A phenylalanine sits on a helix of the target, a Streptomyces SCP2 sterol-binding domain-containing protein, amid a hydrophobic patch with polar edges. A 64-residue minibinder with three helices is modelled against this patch. All structures and outcomes here are computed rather than measured, so every statement about binding is a prediction.

Target: MTDVDTGYARLATLIRATPDSGLNAALAAGPGGLDTALDTVFAHMASLVDPDRVKGEKGVFQYEITTDEGVKSRWLRVENDTCVAGRGTDDGADITIGIRLADLARLATGQLSGQRAFVTGRMKLKGNAMFGLKLGQWFRRD

Starting binder: SKAAEKMRKRMLARAEEFESPNSREFLKWFINKWYDAFARGEDADKSVTEEEAEAKIAELKAKN

Backbone model:
């Protein structure tokens, strides 16, 4: 079990126990504030990449996350059979995903499906919309 | 339901805002698959498999 998985498991428990309206405050109250919570979520998401499915693939998923502290920018970059998360804006983004913090948290914990988030207007896409399918193809859990 | 059909129409309008014709057609197809399954009382979150989506992308790229 990696340190990423341990830290995320605690955060996921908090997220599942907290109603949407309380998630901004709950995540901001933890050690390192909201930015550290987002680092943990994105490190976890990056860890879900399947090396076999991304072999020979590359691409960037940019996230613009609406929070009580303003918009937080994060990205996932797939390259060299792995995925790395980072802060800020990656100019090479293939798709940009606009989303509220609570909806992102529900996606990360599996409480909200990506398909439902998109078709109910919780996820705003810009760029190569067909590339967004790769989120479901490249990032898997048993 | 009336609420679900209103949301479908809204999401189809948002899909038309994409510059790429292939993106517009893919998103409209994707939205309609979800809402059609929802209207039938099926599990709408399973309305499109990965295989079906890839086949649709290939179809759109091959279209003249």

That phenylalanine is the target's F118. Mutations are always in the binder, and residues numbered above 64 always belong to the target. Each variant is built on the running best, initially the starting binder, and compared with it.

E54->N shortens a helix 3 residue that packs against and hydrogen-bonds to the target's Q137. Following this mutation, predicted binding is enhanced, and the variant becomes the running best. N54 keeps the hydrogen bond without the packing, which does not explain the gain.

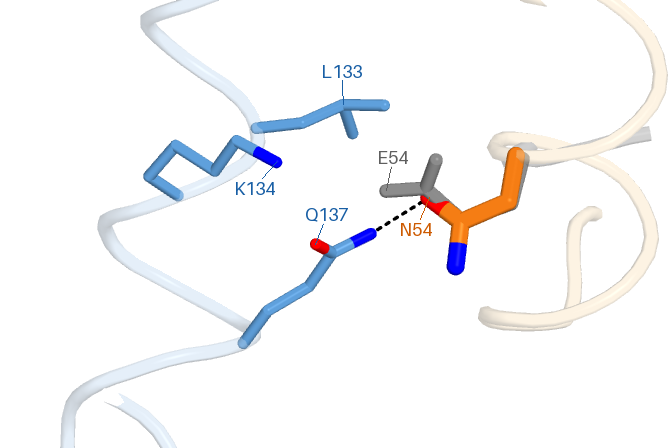
E54->N beside target L133, K134 and Q137, with the old side chain gray, the new one orange and target residues blue. Each close-up shows one of several predicted models, with close polar atoms joined by dashes; the text follows the consensus of the predictions, so the two can differ.

The next variant combines F30->G and I31->A in helix 2 with A53->E and L60->I in helix 3. F30 lies against Q115, F118 and V119, I31 against F118, and A53 against L133, while L60 grazes M130. The set greatly weakens predicted affinity and is dropped. E53 adds a hydrogen bond to Q137 and I60 meets M130, but G30 and A31 lose steady contact, probably the greater cost.

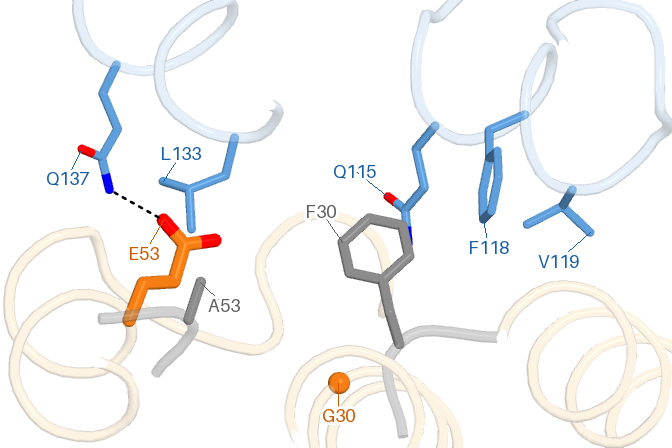
F30->G and A53->E with target Q115, F118, V119, L133 and Q137.

S23->N, F26->H and L27->K in helix 2 accompany A53->L. S23 skims G127 and A129, F26 covers M130 and L133, L27 covers F118 and A129, and A53 meets L133. In silico, these mutations should lower affinity sharply, and they are discarded. No reliable bound arrangement emerges, perhaps because polar side chains are costly to bury against hydrophobic ones.

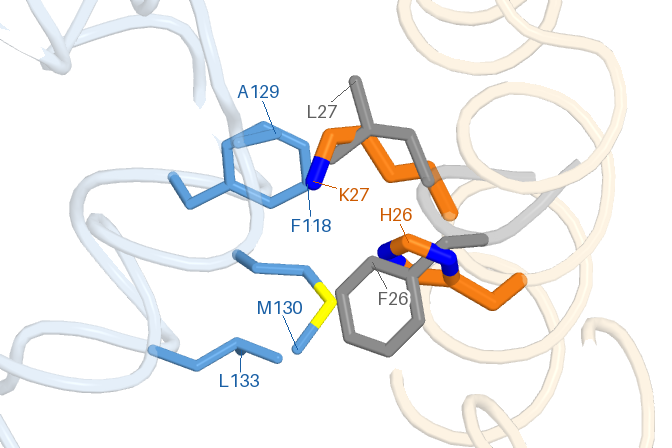
L27->K and F26->H with target F118, A129, M130 and L133.

R14->A trims a helix 1 arginine that only brushes G121, M123 and K124. This variant is predicted to bind on par with the running best, which stays in place. A14 makes no steady contact, suggesting that the arginine contributes little overall.

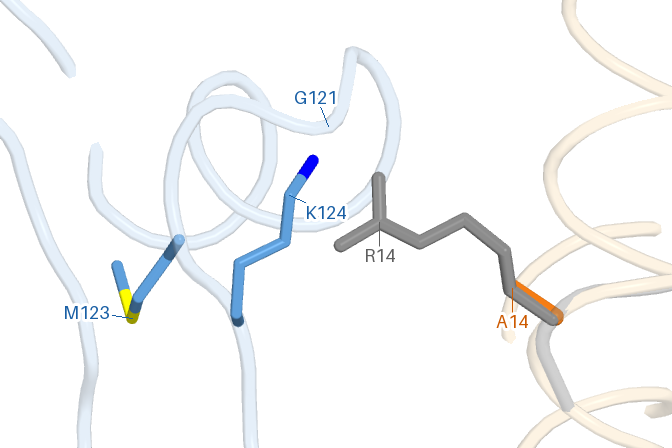
R14->A near target G121, M123 and K124.

F18->D and W34->S replace two aromatics: F18 rests on L125 and A129 from a loop, and W34 on R116 and V119 from helix 2. Following these mutations, modelled binding is reduced, so neither is kept. D18 merely grazes the target, while S34 retains V119 and hydrogen-bonds to Q115. New contacts from binder F38 and A44 apparently cannot make up for the two rings.

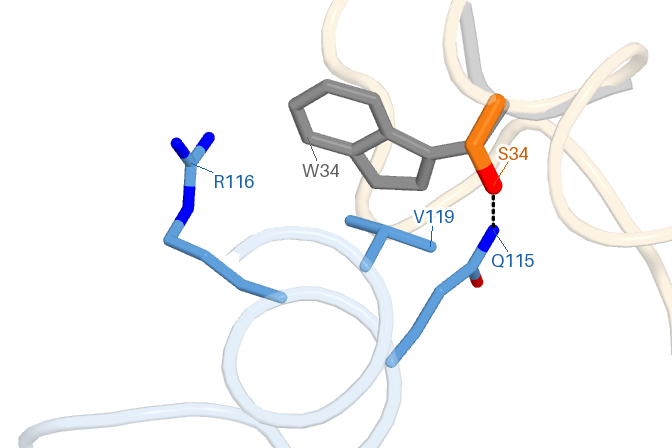
W34->S with target Q115, R116 and V119.

F26->Y adds a hydroxyl to the ring against M130 and L133, and E52->D shortens a helix 3 residue with no steady target contact. The pair improves predicted affinity and is carried forward. Y26 keeps M130, and D52 stays off the interface. In a binder loop, D45 now meets S113 and the V48 backbone hydrogen-bonds to Q115. A better-seated loop may be the reason, though neither mutation can be credited alone.

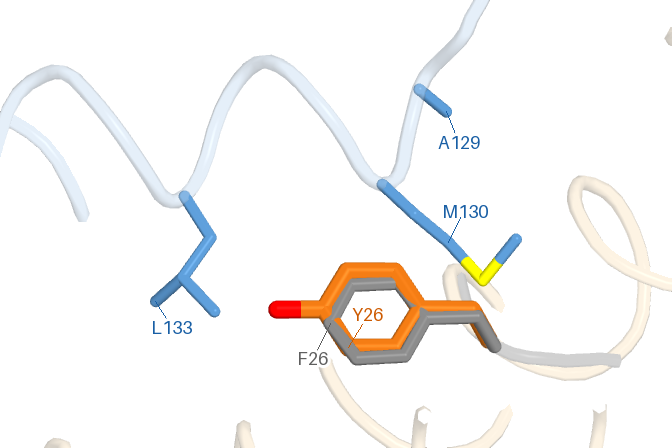
F26->Y with target A129, M130 and L133.

I31->F, S47->D, N54->T and L60->F come together. I31 contacts F118 and N54 bonds to Q137, while the loop residue S47 lightly touches Q115 and L60 grazes M130. By computation, affinity should fall steeply, and the running best stands. F31 reaches F118 and V119 and T54 keeps its bond, but D47 and F60 make no steady contact. Binder M11 loses F118 and D45 loses S113, so the larger ring may be crowding the interface.

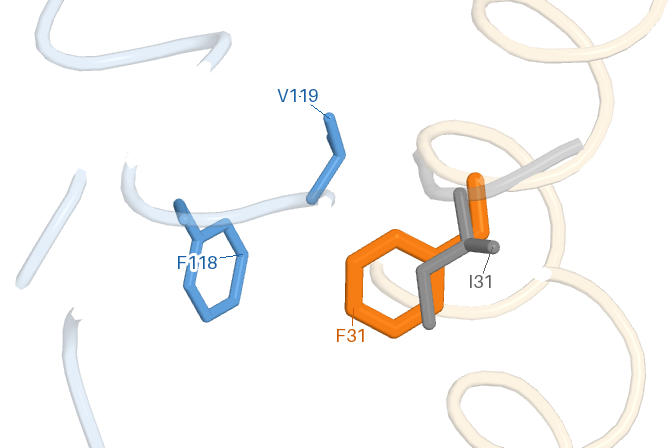
I31->F with target F118 and V119.

Another variant joins Y26->I, S47->W, E50->T and I57->Y. Y26 and I57 both contact M130, S47 brushes Q115, and E50 in helix 3 meets Q137 and forms a salt bridge with the target's R53. The variant is predicted to bind more weakly than the running best and is set aside. I26 spans A129, M130 and L133, and Y57 adds K134, but W47 finds no steady partner. T50 gives up the salt bridge, one possible cost among several.

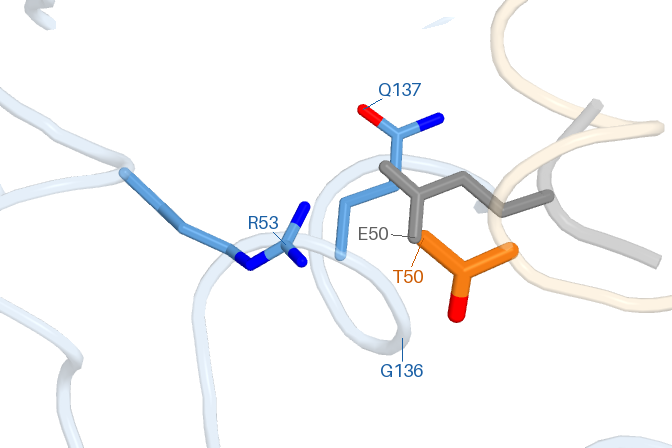
E50->T with target R53, G136 and Q137.

M11->Q changes a helix 1 methionine lying across F118, V119 and G121. Following this mutation, predicted binding is greatly reduced, and the variant is not adopted. Q11 holds only V119. In these surroundings, a polar amide seems a poor substitute for methionine's hydrophobic tip.

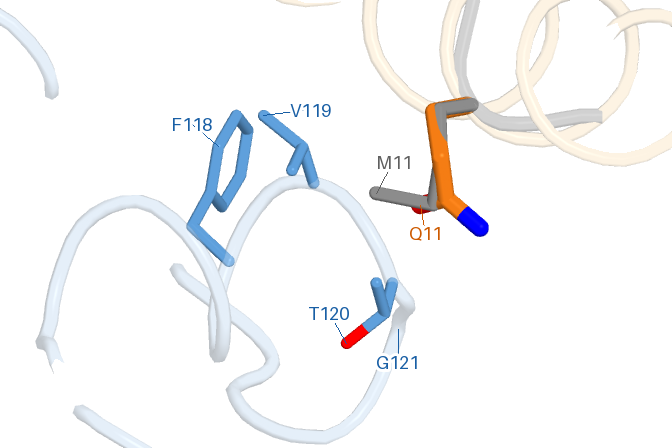
M11->Q with target F118, V119, T120 and G121.

F18->Q and A44->G alter two loops, where F18 contacts L125, K126 and A129, and A44 skims Q115. The pair severely weakens computed affinity and is dropped. The binder cannot be placed with confidence, so its new contacts are unknown. Losing the ring may remove an anchor, and glycine may loosen its loop.

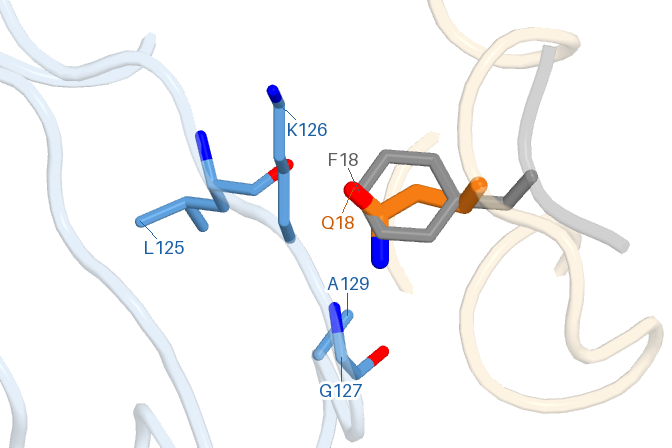
F18->Q, laid onto the earlier design's pose, with target L125, K126, G127 and A129.

M11->D puts a short acid in place of the methionine on F118, V119 and G121. In silico, this should lower affinity substantially, so the running best is unchanged. D11 hardly reaches V119 and T120. Although binder R14 gains a hydrogen bond to the V119 backbone, M7 loses T120 and I31 loses F118. A charge probably sits badly beside this hydrophobic surface.

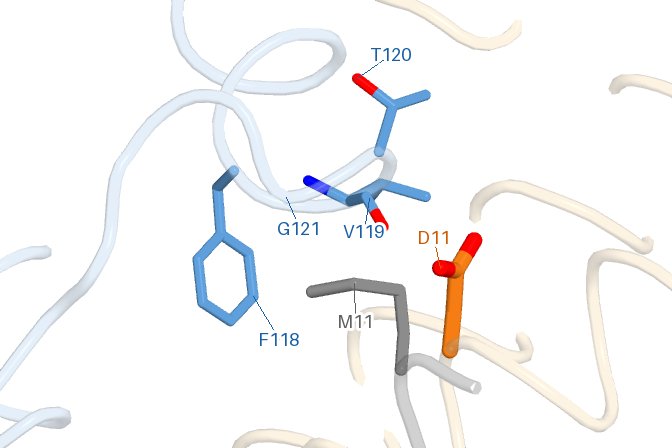
M11->D with target F118, V119, T120 and G121.

F30->M replaces the ring on Q115, F118 and V119, while V48->L enlarges the loop residue whose backbone bonds to Q115. The variant is expected to bind more weakly than the running best and is not kept. M30 misses V119, L48 trades the hydrogen bond for packing, and W34 and D45 each shed a contact. Both replacements are hydrophobic, so shape is the likelier problem.

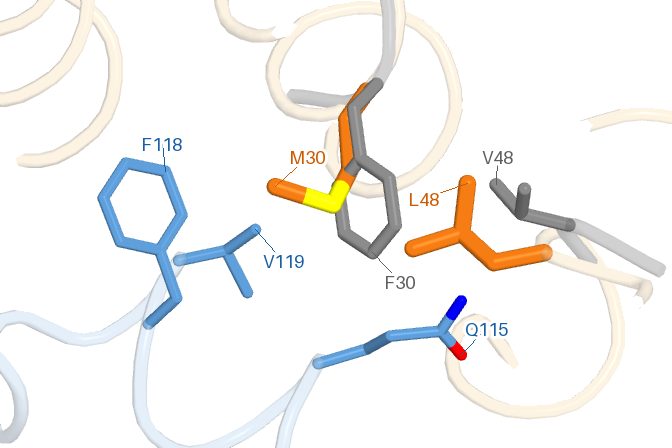
F30->M and V48->L with target Q115, F118 and V119.

F30->Y, on its own, adds a hydroxyl to that same ring against Q115, F118 and V119. Following this mutation, modelled binding is sharply reduced, and F30 stays. Y30 retains F118 and V119 but loses Q115, and the loop contacts from D45 to S113 and V48 to Q115 disappear. There may be no room for the hydroxyl unless the loop shifts.

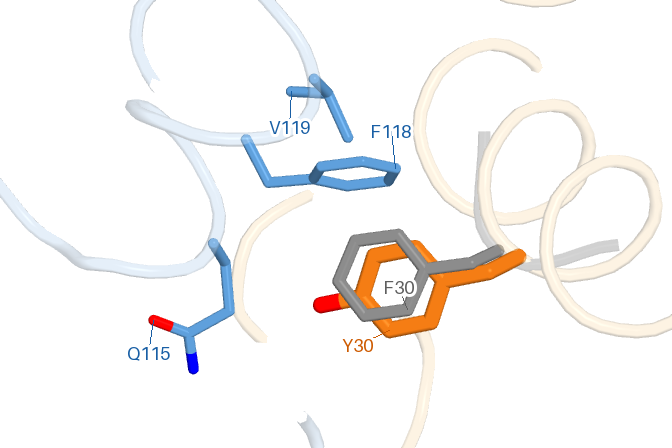
F30->Y with target Q115, F118 and V119.

M11->Q returns alongside S20->D, P21->K and N54->E. M11 covers F118, V119 and G121, and N54 bonds to Q137, while S20 and P21, around the start of helix 2, have no steady target contact. The combination improves predicted affinity and becomes the running best. Q11 again holds only V119, D20 grazes M130, K21 stays clear, and E54 regains its packing on Q137. Binder S23 now hydrogen-bonds to the A129 backbone. Since M11->Q alone fares badly and N54->E undoes an earlier gain, the changes at 20 and 21 may be compensating, but no variant isolates them.

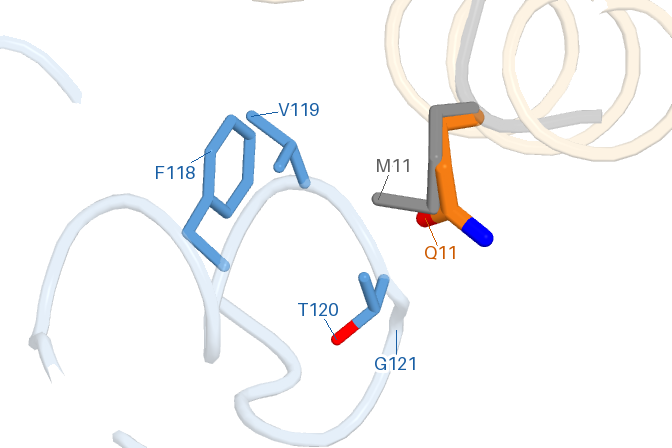
M11->Q in the combined variant, with target F118, V119, T120 and G121.

M7->F and R14->W in helix 1 join D45->L and E50->T. M7 contacts T120, R14 sits near the like-charged K124, D45 meets S113 and forms a salt bridge with R116, and E50 rests on Q137. In the model, affinity should drop greatly, and the set is discarded. W14 spreads over F118, K124 and L125, and T50 keeps Q137, but F7 and L45 make only glancing contact. Losing the salt bridge, along with I31's contact with F118 and W34's with R116, plausibly outweighs the added packing.

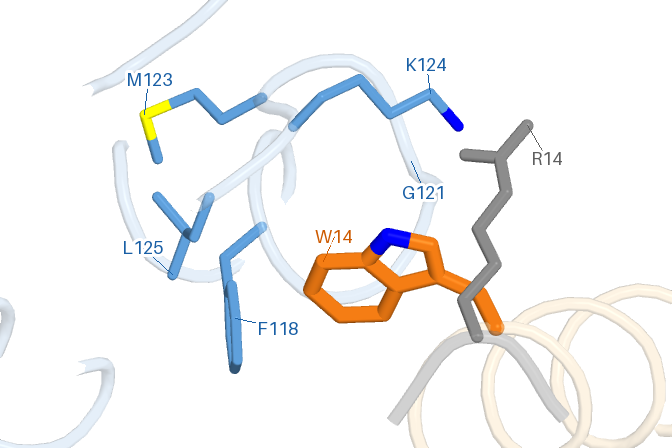
R14->W with target F118, G121, M123, K124 and L125.

F30->L and E54->S shrink the residue on Q115, F118 and V119 and the one on Q137. This variant is expected to show weaker binding than the running best, and it is not retained. S54 keeps only its hydrogen bond, and binder S47 replaces V48 in bonding to Q115. Like methionine, leucine at position 30 misses V119, suggesting that the ring's reach matters.

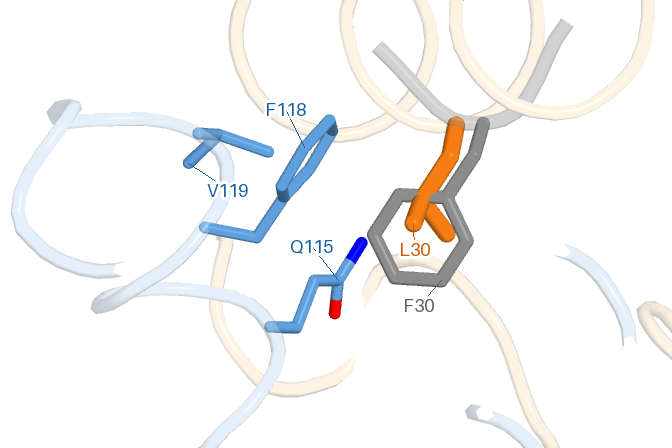
F30->L with target Q115, F118 and V119.

The overall best design carries M11->Q, S20->D, P21->K, F26->Y and E52->D, with position 54 back at glutamate. It is predicted to bind far better than the starting binder, and its interface is modelled with confidence.

Final binder: SKAAEKMRKRQLARAEEFEDKNSREYLKWFINKWYDAFARGEDADKSVTEEDAEAKIAELKAKN

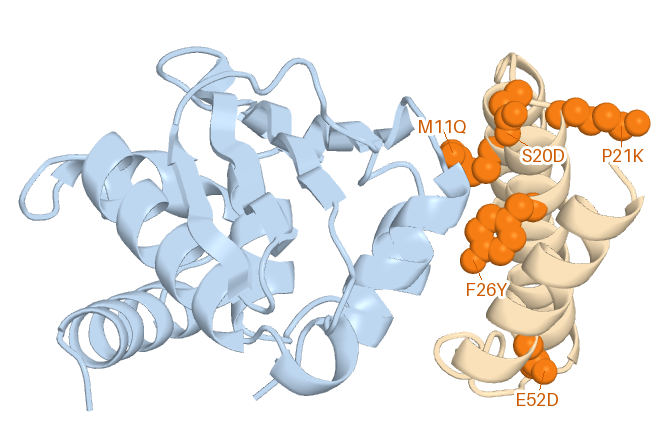
The final complex, with the target pale blue, the binder pale orange and side chains that differ from the start as orange spheres.

Against this target, the predictions favor a hydrophobic helix 2 face, with binder L27, F30, I31, W34 and Y35 covering the target's F118 and V119. Position 30 appears to need phenylalanine: every variant replacing it fares worse, though only tyrosine is tried alone. Beside this core, the favored design keeps aromatic F18 on L125 and A129, Y26 on M130, and aliphatic A53 and I57 on L133.

At the edges, the predictions favor polar partners: an acid at 45 for R116, a hydrogen-bonding side chain at 54 for Q137, S23 for the A129 backbone, and the V48 backbone for Q115. Position 11 depends on context, with glutamine favored only alongside other mutations. The predictions argue against shrinking or charging the hydrophobic core, and against bulky additions that gain contacts while displacing existing ones.